# Minibinder mutations against twitching motility protein PilT

The target was the twitching motility protein PilT from Spirochaetota, possibly a single domain of it.

Target sequence: MNILLDTHIALWSLVDDSRLDKKARTMIEREDNRIFWSVASMWEVAIKHSLKPDRIPLSGAEFLHYCEQAGYECLPIRERHVMALESLPLIHADPFDRILVSQALAEAMVLLTHDTILSGYGEPVVVV

Starting binder sequence: RSNHELMLMVFAIDFNALLPRADNPEELAERFYEAADRGDLEEAYRVHLELRERAEEKKRREAQ

In silico complex, binder last:
């Protein structure tokens, strides 16, 4: 299956963080699965690192580099993803999370997340 | 369009959807669109966070 990682899942996977649970590790490590990271997550990392480096210790450039080294596939933001966002309910006001959900819907991907709030968007979201 | 421009559009869509939920948003809207106009994603996001806090405060006040 095609799996889009949310930003925290991607960060935890890249640094082998113990907060990444066993189910998520198995999904990411299966050869049958294609693992994607979004350009939106790179912007989230870059912006949050600049604002609060204690909370996100990787720069956007480091995030990009590690995703490439891990062999994760890049998912750029496309106009169709932005258009899908206009139809997305405002369950919570996080634009990074919302564009990731919109991308997963538009590309028929599973969005892997630790954030239980995102389960409100339904079927594309798998909470781990 | 570039991924940077598309990310600014993402922020603008969400910012505009949040505007009606906050008190006195006009200064924040001015700051947001000035930041977006110069391509400053960090400042656009910072202003979005301020708008979100105002919307949450209004929601809490109106729930009483």
């Amino acid at each position: 299956m095609n799996i889009l990682l949310d930003t925290h899942i991607a960060l935890w996977s890249l640094v082998d963080d113990s907060r990444l649970d066993k189910k998520a590790r198995t999904m990411i490590e299966r050869e049958d699965n294609r693992i994607f990271w979004s350009v939106a997550s790179m912007w989230e990392v870059a912006i949050k690192h600049s604002l609060k480096p204690d909370r996100i210790p990787l720069s956007g450039a480091e995030f990009l580099h590690y995703c490439e080294q891990a062999g994760y596939e890049c998912l750029p933001i496309r106009e169709r993803h932005v258009m899908a966002l206009e139809s997305l309910p405002l369950i919570h006001a996080d634009p990074f999370d919302r564009i990731l959900v919109s991308q997963a819907l538009a590309e028929a991907m599973v969005l892997l997340t630790h954030d239980t709030i995102l389960s409100g968007y339904g079927e594309p979201v798998v909470v781990v | 369009r570039s991924n940077h421009e598309l990310m600014l559009m993402v922020f603008a869509i969400d910012f505009n959807a949040l505007l009606p939920r906050a008190d006195n948003p006009e200064e924040l809207a001015e700051r947001f669109y000035e930041a977006a106009d110069r391509g400053d994603l960090e400042e656009a996001y910072r202003v979005h966070l301020e708008l979100r806090e105002r919307a949450e405060e209004k929601k809490r006040r109106e729930a009483q």

Every structure and effect reported here came from computational prediction, and none was measured.

## 1. Asn3→Arg + Leu41→Glu

Predicted binding deteriorated sharply after Asn3→Arg + Leu41→Glu. In the starting binder, Asn3 of helix 1 lay against target Val39 and Pro76 and hydrogen-bonded to the Ile77 backbone, while Leu41 of helix 3 rested on target Trp43. The mutant could not be placed reliably. Both mutations put charge beside nonpolar groups, so either could have been responsible.

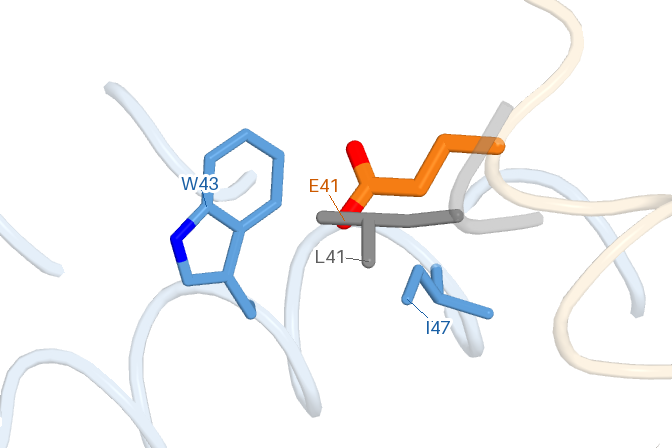
Leu41→Glu is overlaid on the earlier design's pose near target Trp43 and Ile47, with the old side chain gray, the new one orange and target residues blue. In every panel, a dashed line is a polar contact in that particular model; the description keeps to bonds found in a majority of the models.

## 2. Glu42→Ile

The takeaway for Glu42→Ile was that predicted binding held steady. Glu42, in helix 3, had hydrogen-bonded to target Ser50 and touched Leu51. Isoleucine gave up the bond but reached both Ile47 and Leu51, plausibly an even trade of polar for hydrophobic contact. Glu42 was kept.

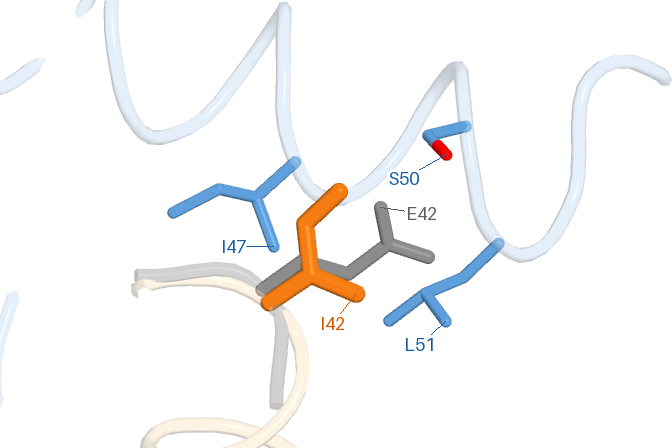
Glu42→Ile is shown with target Ile47, Ser50 and Leu51.

## 3. Ile13→Ala + Arg21→Asn

The expected effect of Ile13→Ala + Arg21→Asn on affinity was detrimental. Ile13 had leaned on target Leu85 and Glu86, whereas alanine only grazed Leu85. Asn21 kept little of the arginine's contact with target Leu90, and binder Met9 lost touch with target Val82. Shortening both side chains probably left this stretch of helix 1 too loosely seated.

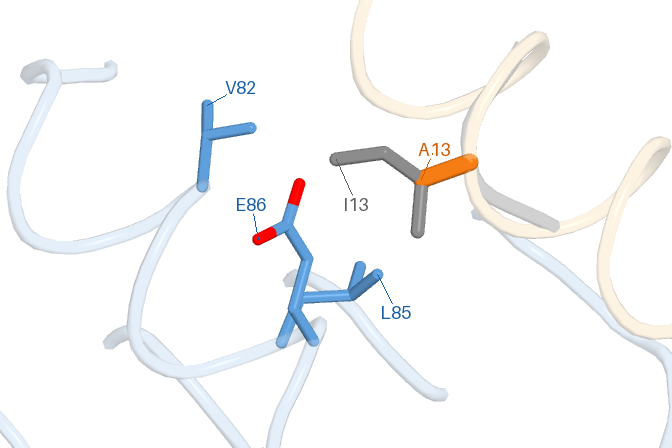
Ile13→Ala is shown with target Val82, Leu85 and Glu86.

## 4. Asp14→Ala + His48→Tyr

Modelled binding remained comparable after Asp14→Ala + His48→Tyr. Ala14 still touched target Pro95 but lost the aspartate's salt bridge to Arg98. Tyr48, another ring able to donate a hydrogen bond, reproduced the histidine's contacts with target Pro95 and the Ala93 backbone. Binder Arg21 and Arg52 lost their contacts with target Leu90 and Ala93, respectively. Neither mutation was adopted.

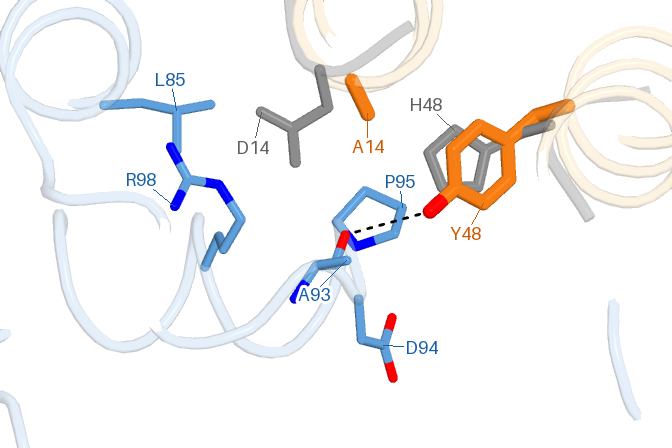
Asp14→Ala + His48→Tyr is shown with target Leu85, Ala93, Asp94, Pro95 and Arg98.

## 5. His4→Pro

For His4→Pro, the prediction was weaker binding. Both residues touched target Trp43, so the contacts did not explain the decline. Proline lacks a backbone NH and restricts backbone geometry, which may have disturbed the start of helix 1.

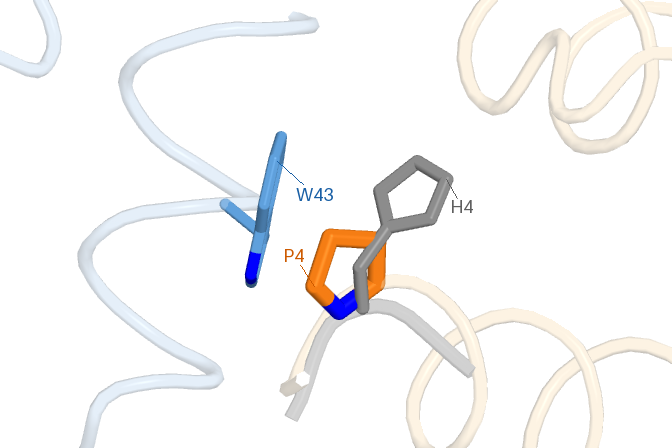
His4→Pro is shown with target Trp43.

## 6. Asp14→Ala

No real effect on affinity was expected from Asp14→Ala alone. The contact with target Pro95 again survived while the Arg98 salt bridge disappeared. Binder Ala17 gained contact with target Leu90, and binder Arg52 lost its hydrogen bond to the Ala93 backbone. The salt bridge appeared dispensable, perhaps because pairing charges barely repays the cost of removing their water. The starting binder remained the best design so far.

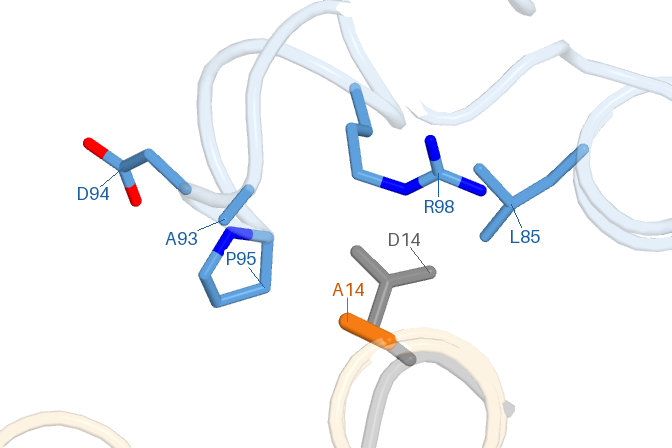
Asp14→Ala is shown with target Leu85, Ala93, Asp94, Pro95 and Arg98.

## 7. His4→Lys

Computed binding was comparable after His4→Lys, and the mutation was not kept. Lysine lay against target Trp43 as histidine had, presumably through its long carbon chain. Taken with the proline mutant, this suggested that position 4 needed a helix-compatible residue more than a ring.

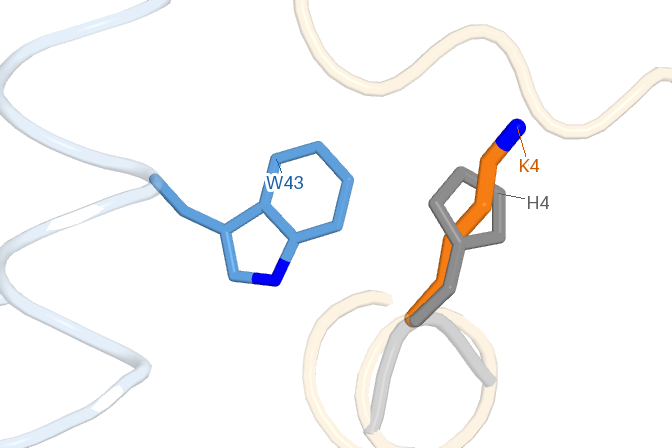
His4→Lys is shown with target Trp43.

## 8. Glu42→Ile + Tyr45→Ile

The takeaway for Glu42→Ile + Tyr45→Ile was a large drop in predicted binding. Tyr45 had spanned target Ile47, Lys48, Leu51, Pro95 and Phe96, but isoleucine reached only Ile47 and Phe96. Ile42 met target Trp43 instead of Ser50 and Leu51, and helix 1 lost contacts with target Val39, Trp43 and Phe96. Binder Arg52 gained a salt bridge to target Asp94 but came close to the like-charged Lys48. Since Glu42→Ile alone had been neutral, losing the broad tyrosine ring was the likelier cause.

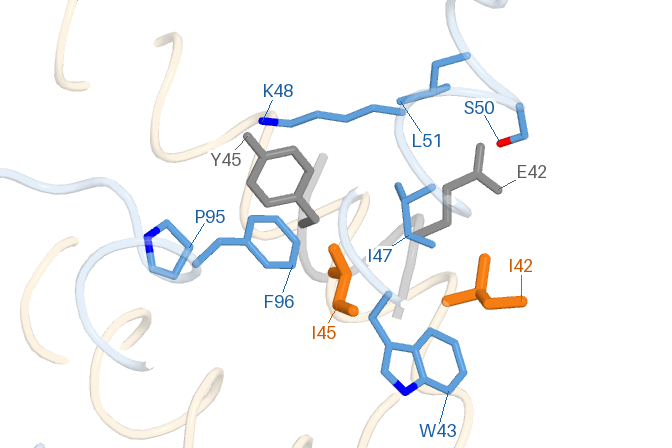
Tyr45→Ile + Glu42→Ile is shown with target Trp43, Ile47, Lys48, Ser50, Leu51, Pro95 and Phe96.

## 9. Met7→Tyr + Arg52→Ile

The expected effect of Met7→Tyr + Arg52→Ile on affinity was strongly detrimental, and no trustworthy binding arrangement emerged. Met7 had nestled among target Ala40, Trp43, Ile77 and Phe96, while Arg52 had hydrogen-bonded to the target's Ala93 backbone. A rigid tyrosine may not have fitted where flexible methionine did, although the two mutations were not tested separately.

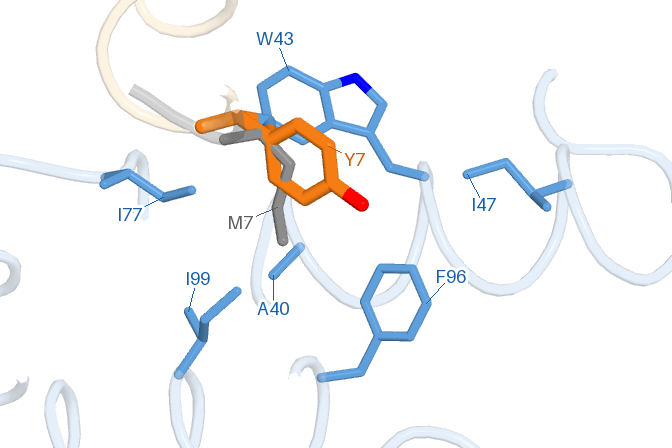
Met7→Tyr is shown with target Ala40, Trp43, Ile47, Ile77, Phe96 and Ile99.

## 10. Asn3→Gln + Asp14→Asn

Predicted binding improved greatly after Asn3→Gln + Asp14→Asn. Gln3 kept the contacts with target Val39 and Pro76 and the hydrogen bond to the Ile77 backbone, and its extra methylene plausibly let it settle against Ile77 too. Asn14 stayed on target Pro95, with a hydrogen bond to Arg98 replacing the salt bridge. The gain came despite binder Leu6 losing target Arg78 and Val82, and binder Arg52 losing its bond to Ala93. This mutant became the best design so far, and both mutations were carried forward.

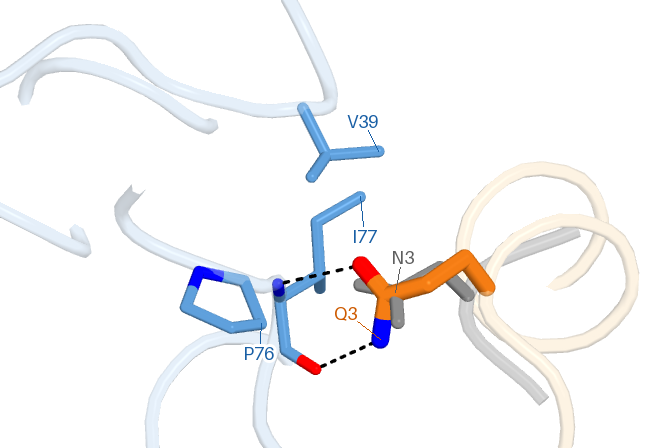
Asn3→Gln is shown with target Val39, Pro76 and Ile77.

## 11. Ile13→Val + Glu42→Gln

For Ile13→Val + Glu42→Gln, modelled binding held steady. Valine no longer reached target Val82 but still covered Leu85 and Glu86. Gln42 preserved the hydrogen bond to target Ser50 and the contact with Leu51, suggesting that the glutamate's charge was unnecessary. Neither conservative change was retained.

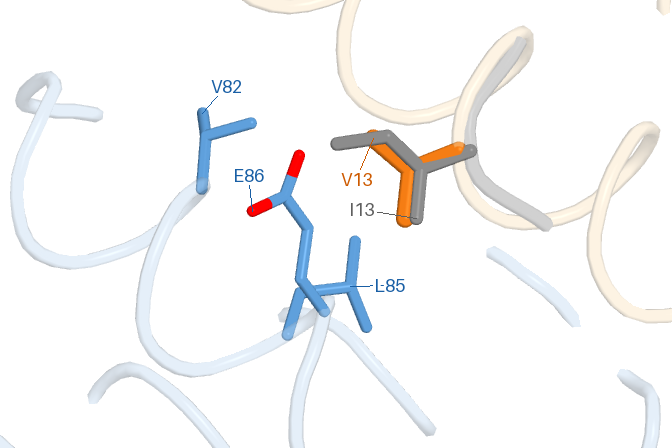
Ile13→Val is shown with target Val82, Leu85 and Glu86.

## 12. Arg1→Lys

Arg1→Lys was expected to leave affinity essentially unchanged. In the loop at the binder's N-terminus, either residue only brushed target Glu79. The swap preserved the positive charge at a marginal contact, and Arg1 stayed.

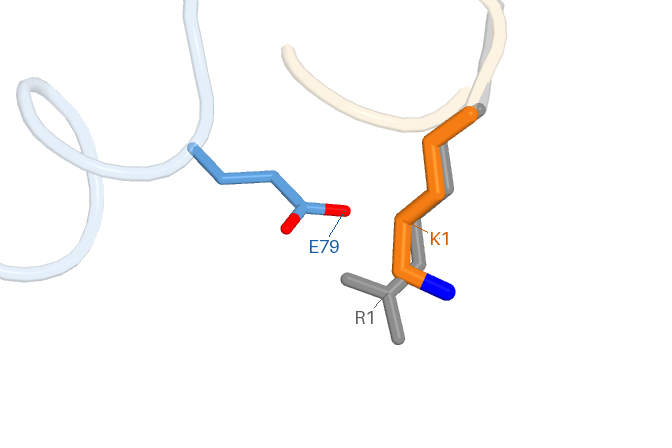
Arg1→Lys is shown with target Glu79.

## 13. Arg52→Tyr

Computed binding remained comparable after Arg52→Tyr. Tyrosine rested on target Ala93 much as arginine had, while the hydrogen bond to the Ala93 backbone passed from binder His48 to Asn14. Position 52 evidently did not need a charge, but the ring offered no reason to switch.

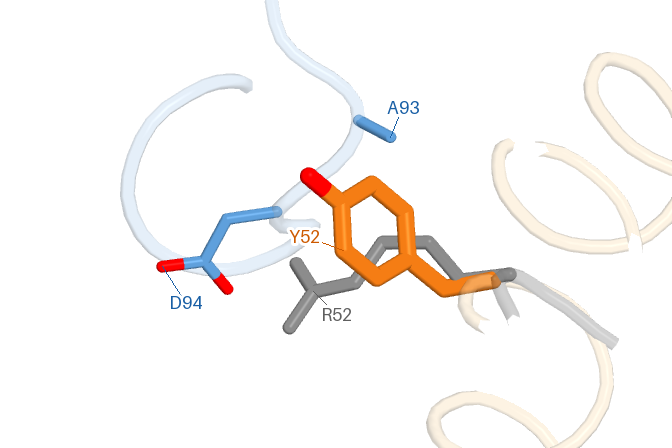
Arg52→Tyr is shown with target Ala93 and Asp94.

## 14. Phe11→Tyr + Arg46→Trp

The takeaway for Phe11→Tyr + Arg46→Trp was much weaker predicted binding. Phe11 had sat against target Ile47, Pro95 and Phe96, and tyrosine lost Ile47. Trp46 touched target Leu51 as arginine had, and binder Arg52 gained a salt bridge to target Asp94. A hydroxyl may have been unwelcome in the nonpolar patch around position 11, though the bulky tryptophan could also have contributed.

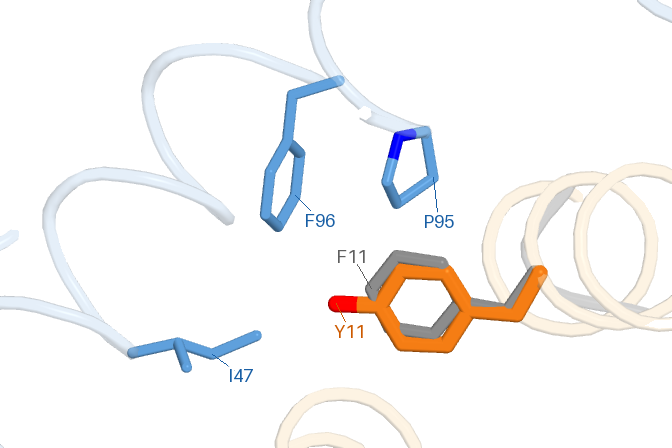
Phe11→Tyr is shown with target Ile47, Pro95 and Phe96.

## 15. Phe11→Leu + Leu18→Phe

The modelled effect of Phe11→Leu + Leu18→Phe on affinity was detrimental. Leu11 retained target Pro95 but lost Ile47 and Phe96. Phe18 made fuller contact with target Leu90 and Ala93, which leucine had only skimmed. That added contact apparently could not make up for a smaller side chain at position 11.

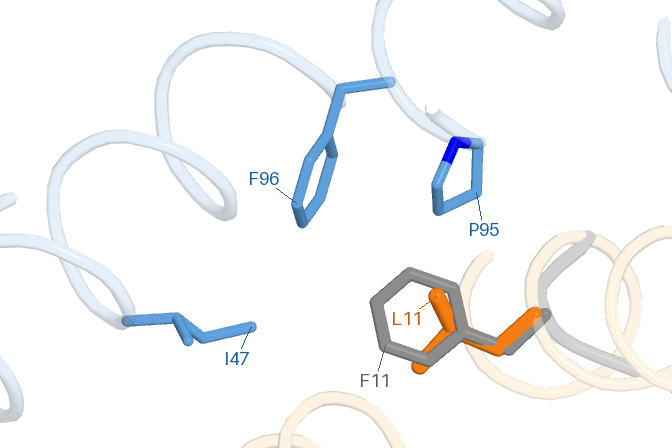
Phe11→Leu is shown with target Ile47, Pro95 and Phe96.

## 16. Asn14→Asp

Predicted binding was comparable after the reversion Asn14→Asp. Aspartate stayed on target Pro95 and restored the Arg98 salt bridge in place of the hydrogen bond, and binder Arg52 regained its bond to the target's Ala93 backbone. This mutant differed from the starting binder only by Asn3→Gln, so the glutamine appeared to account for most of the gain in mutant 10. Asn14 was left in place.

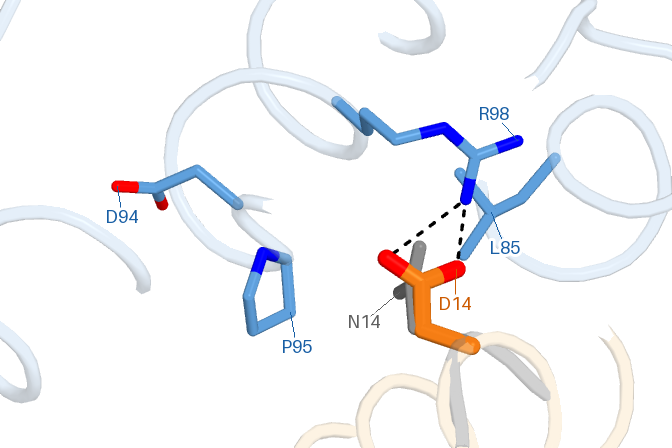
Asn14→Asp is shown with target Leu85, Asp94, Pro95 and Arg98.

## 17. Glu42→Leu

For Glu42→Leu, the prediction was stronger binding. Leucine gave up the hydrogen bond to target Ser50 and kept the contact with Leu51. Binder Arg52 formed a salt bridge with target Asp94, and Asn14 took over the Ala93 backbone bond from binder His48. Hydrophobicity alone seemed an incomplete explanation, because isoleucine had been neutral in the starting binder. Leucine's shape or greater preference for helices may have mattered. The mutation was carried forward into the new best design so far.

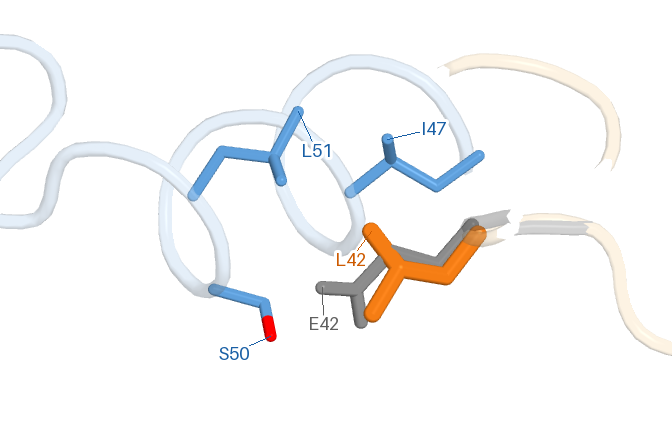
Glu42→Leu is shown with target Ile47, Ser50 and Leu51.

## 18. Ala17→Gln + Arg52→Met

No appreciable effect on affinity was expected from Ala17→Gln + Arg52→Met. Ala17 had only grazed target Leu90, whereas glutamine hydrogen-bonded to Arg98 and the Glu86 backbone. Met52 stayed against target Ala93 and Asp94 without the salt bridge. The polar gains and loss may have cancelled, or each may have counted for little. The pair was not adopted.

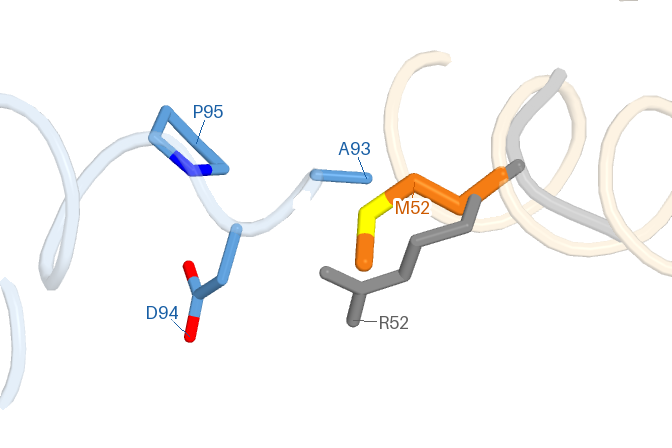
Arg52→Met is shown with target Ala93, Asp94 and Pro95.

## 19. Ile13→Arg + Arg21→Ile

Modelled binding deteriorated severely after Ile13→Arg + Arg21→Ile. Arg13 kept the contacts with target Val82, Leu85 and Glu86, reached Met83 and formed a salt bridge with Glu86. Ile21 lost most of the contact with target Leu90, although binder Ala17 gained contact there and binder Val10 met target Val82. These contacts did not readily explain the drop. Placing a charge over a partly hydrophobic patch may have been costly, but Arg21 had also been replaced here, as in mutant 3.

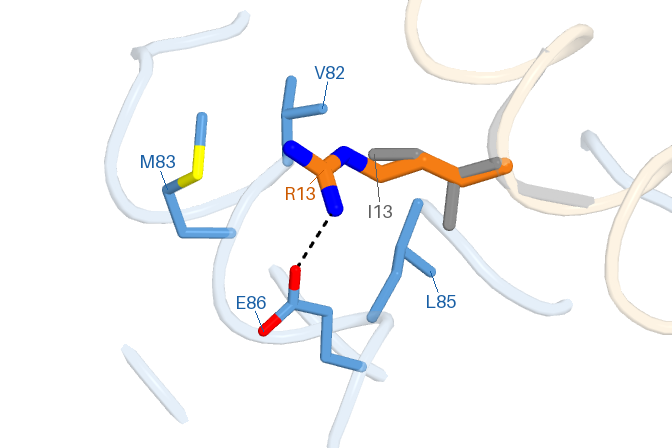
Ile13→Arg is shown with target Val82, Met83, Leu85 and Glu86.

## Final design and what the target favored

The best design overall was mutant 17, which carried Asn3→Gln + Asp14→Asn + Glu42→Leu. Its interface was modelled with confidence, and its predicted binding was far better than that of the starting binder.

Final binder sequence: RSQHELMLMVFAINFNALLPRADNPEELAERFYEAADRGDLLEAYRVHLELRERAEEKKRREAQ

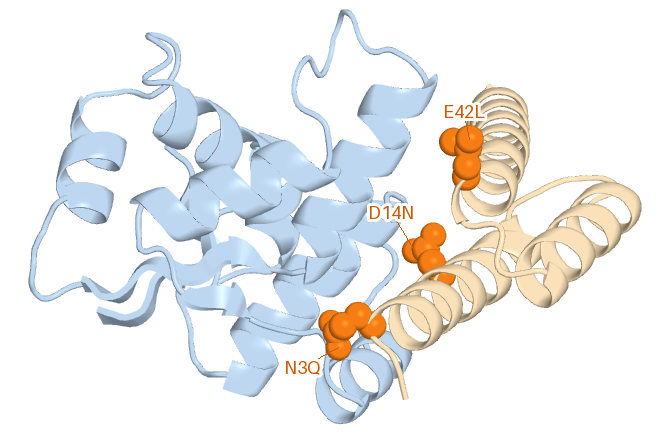
The whole final complex is shown with the target pale blue, the binder pale orange and the side chains that differ from the start as orange spheres.

The predictions favored a hydrophobic center built from helices 1 and 3. Flexible Met7 fitted among target Ala40, Trp43, Ile77 and Phe96, the rings of Phe11 and Tyr45 covered target Ile47, Pro95 and Phe96, and Leu41 lay on target Trp43. Every mutant that altered one of these binder residues fared worse, though each carried a second mutation.

Around that center, the predictions favored glutamine at binder position 3, combining nonpolar contact with a hydrogen bond to the target's Ile77 backbone, and leucine at position 42 beside target Leu51. They also supported a branched hydrophobic residue at position 13 over target Leu85, together with Arg21 against target Leu90. Binder positions 1, 14, 48 and 52 were more forgiving, and the salt bridges to target Arg98 and Asp94 appeared optional.

The clearest things to avoid, as predicted, were proline at binder position 4 and loss of the ring at position 45. Paired mutations also warned against tyrosine at 7, tyrosine or leucine at 11, and new charges beside the target's nonpolar surface at 3, 13 or 41.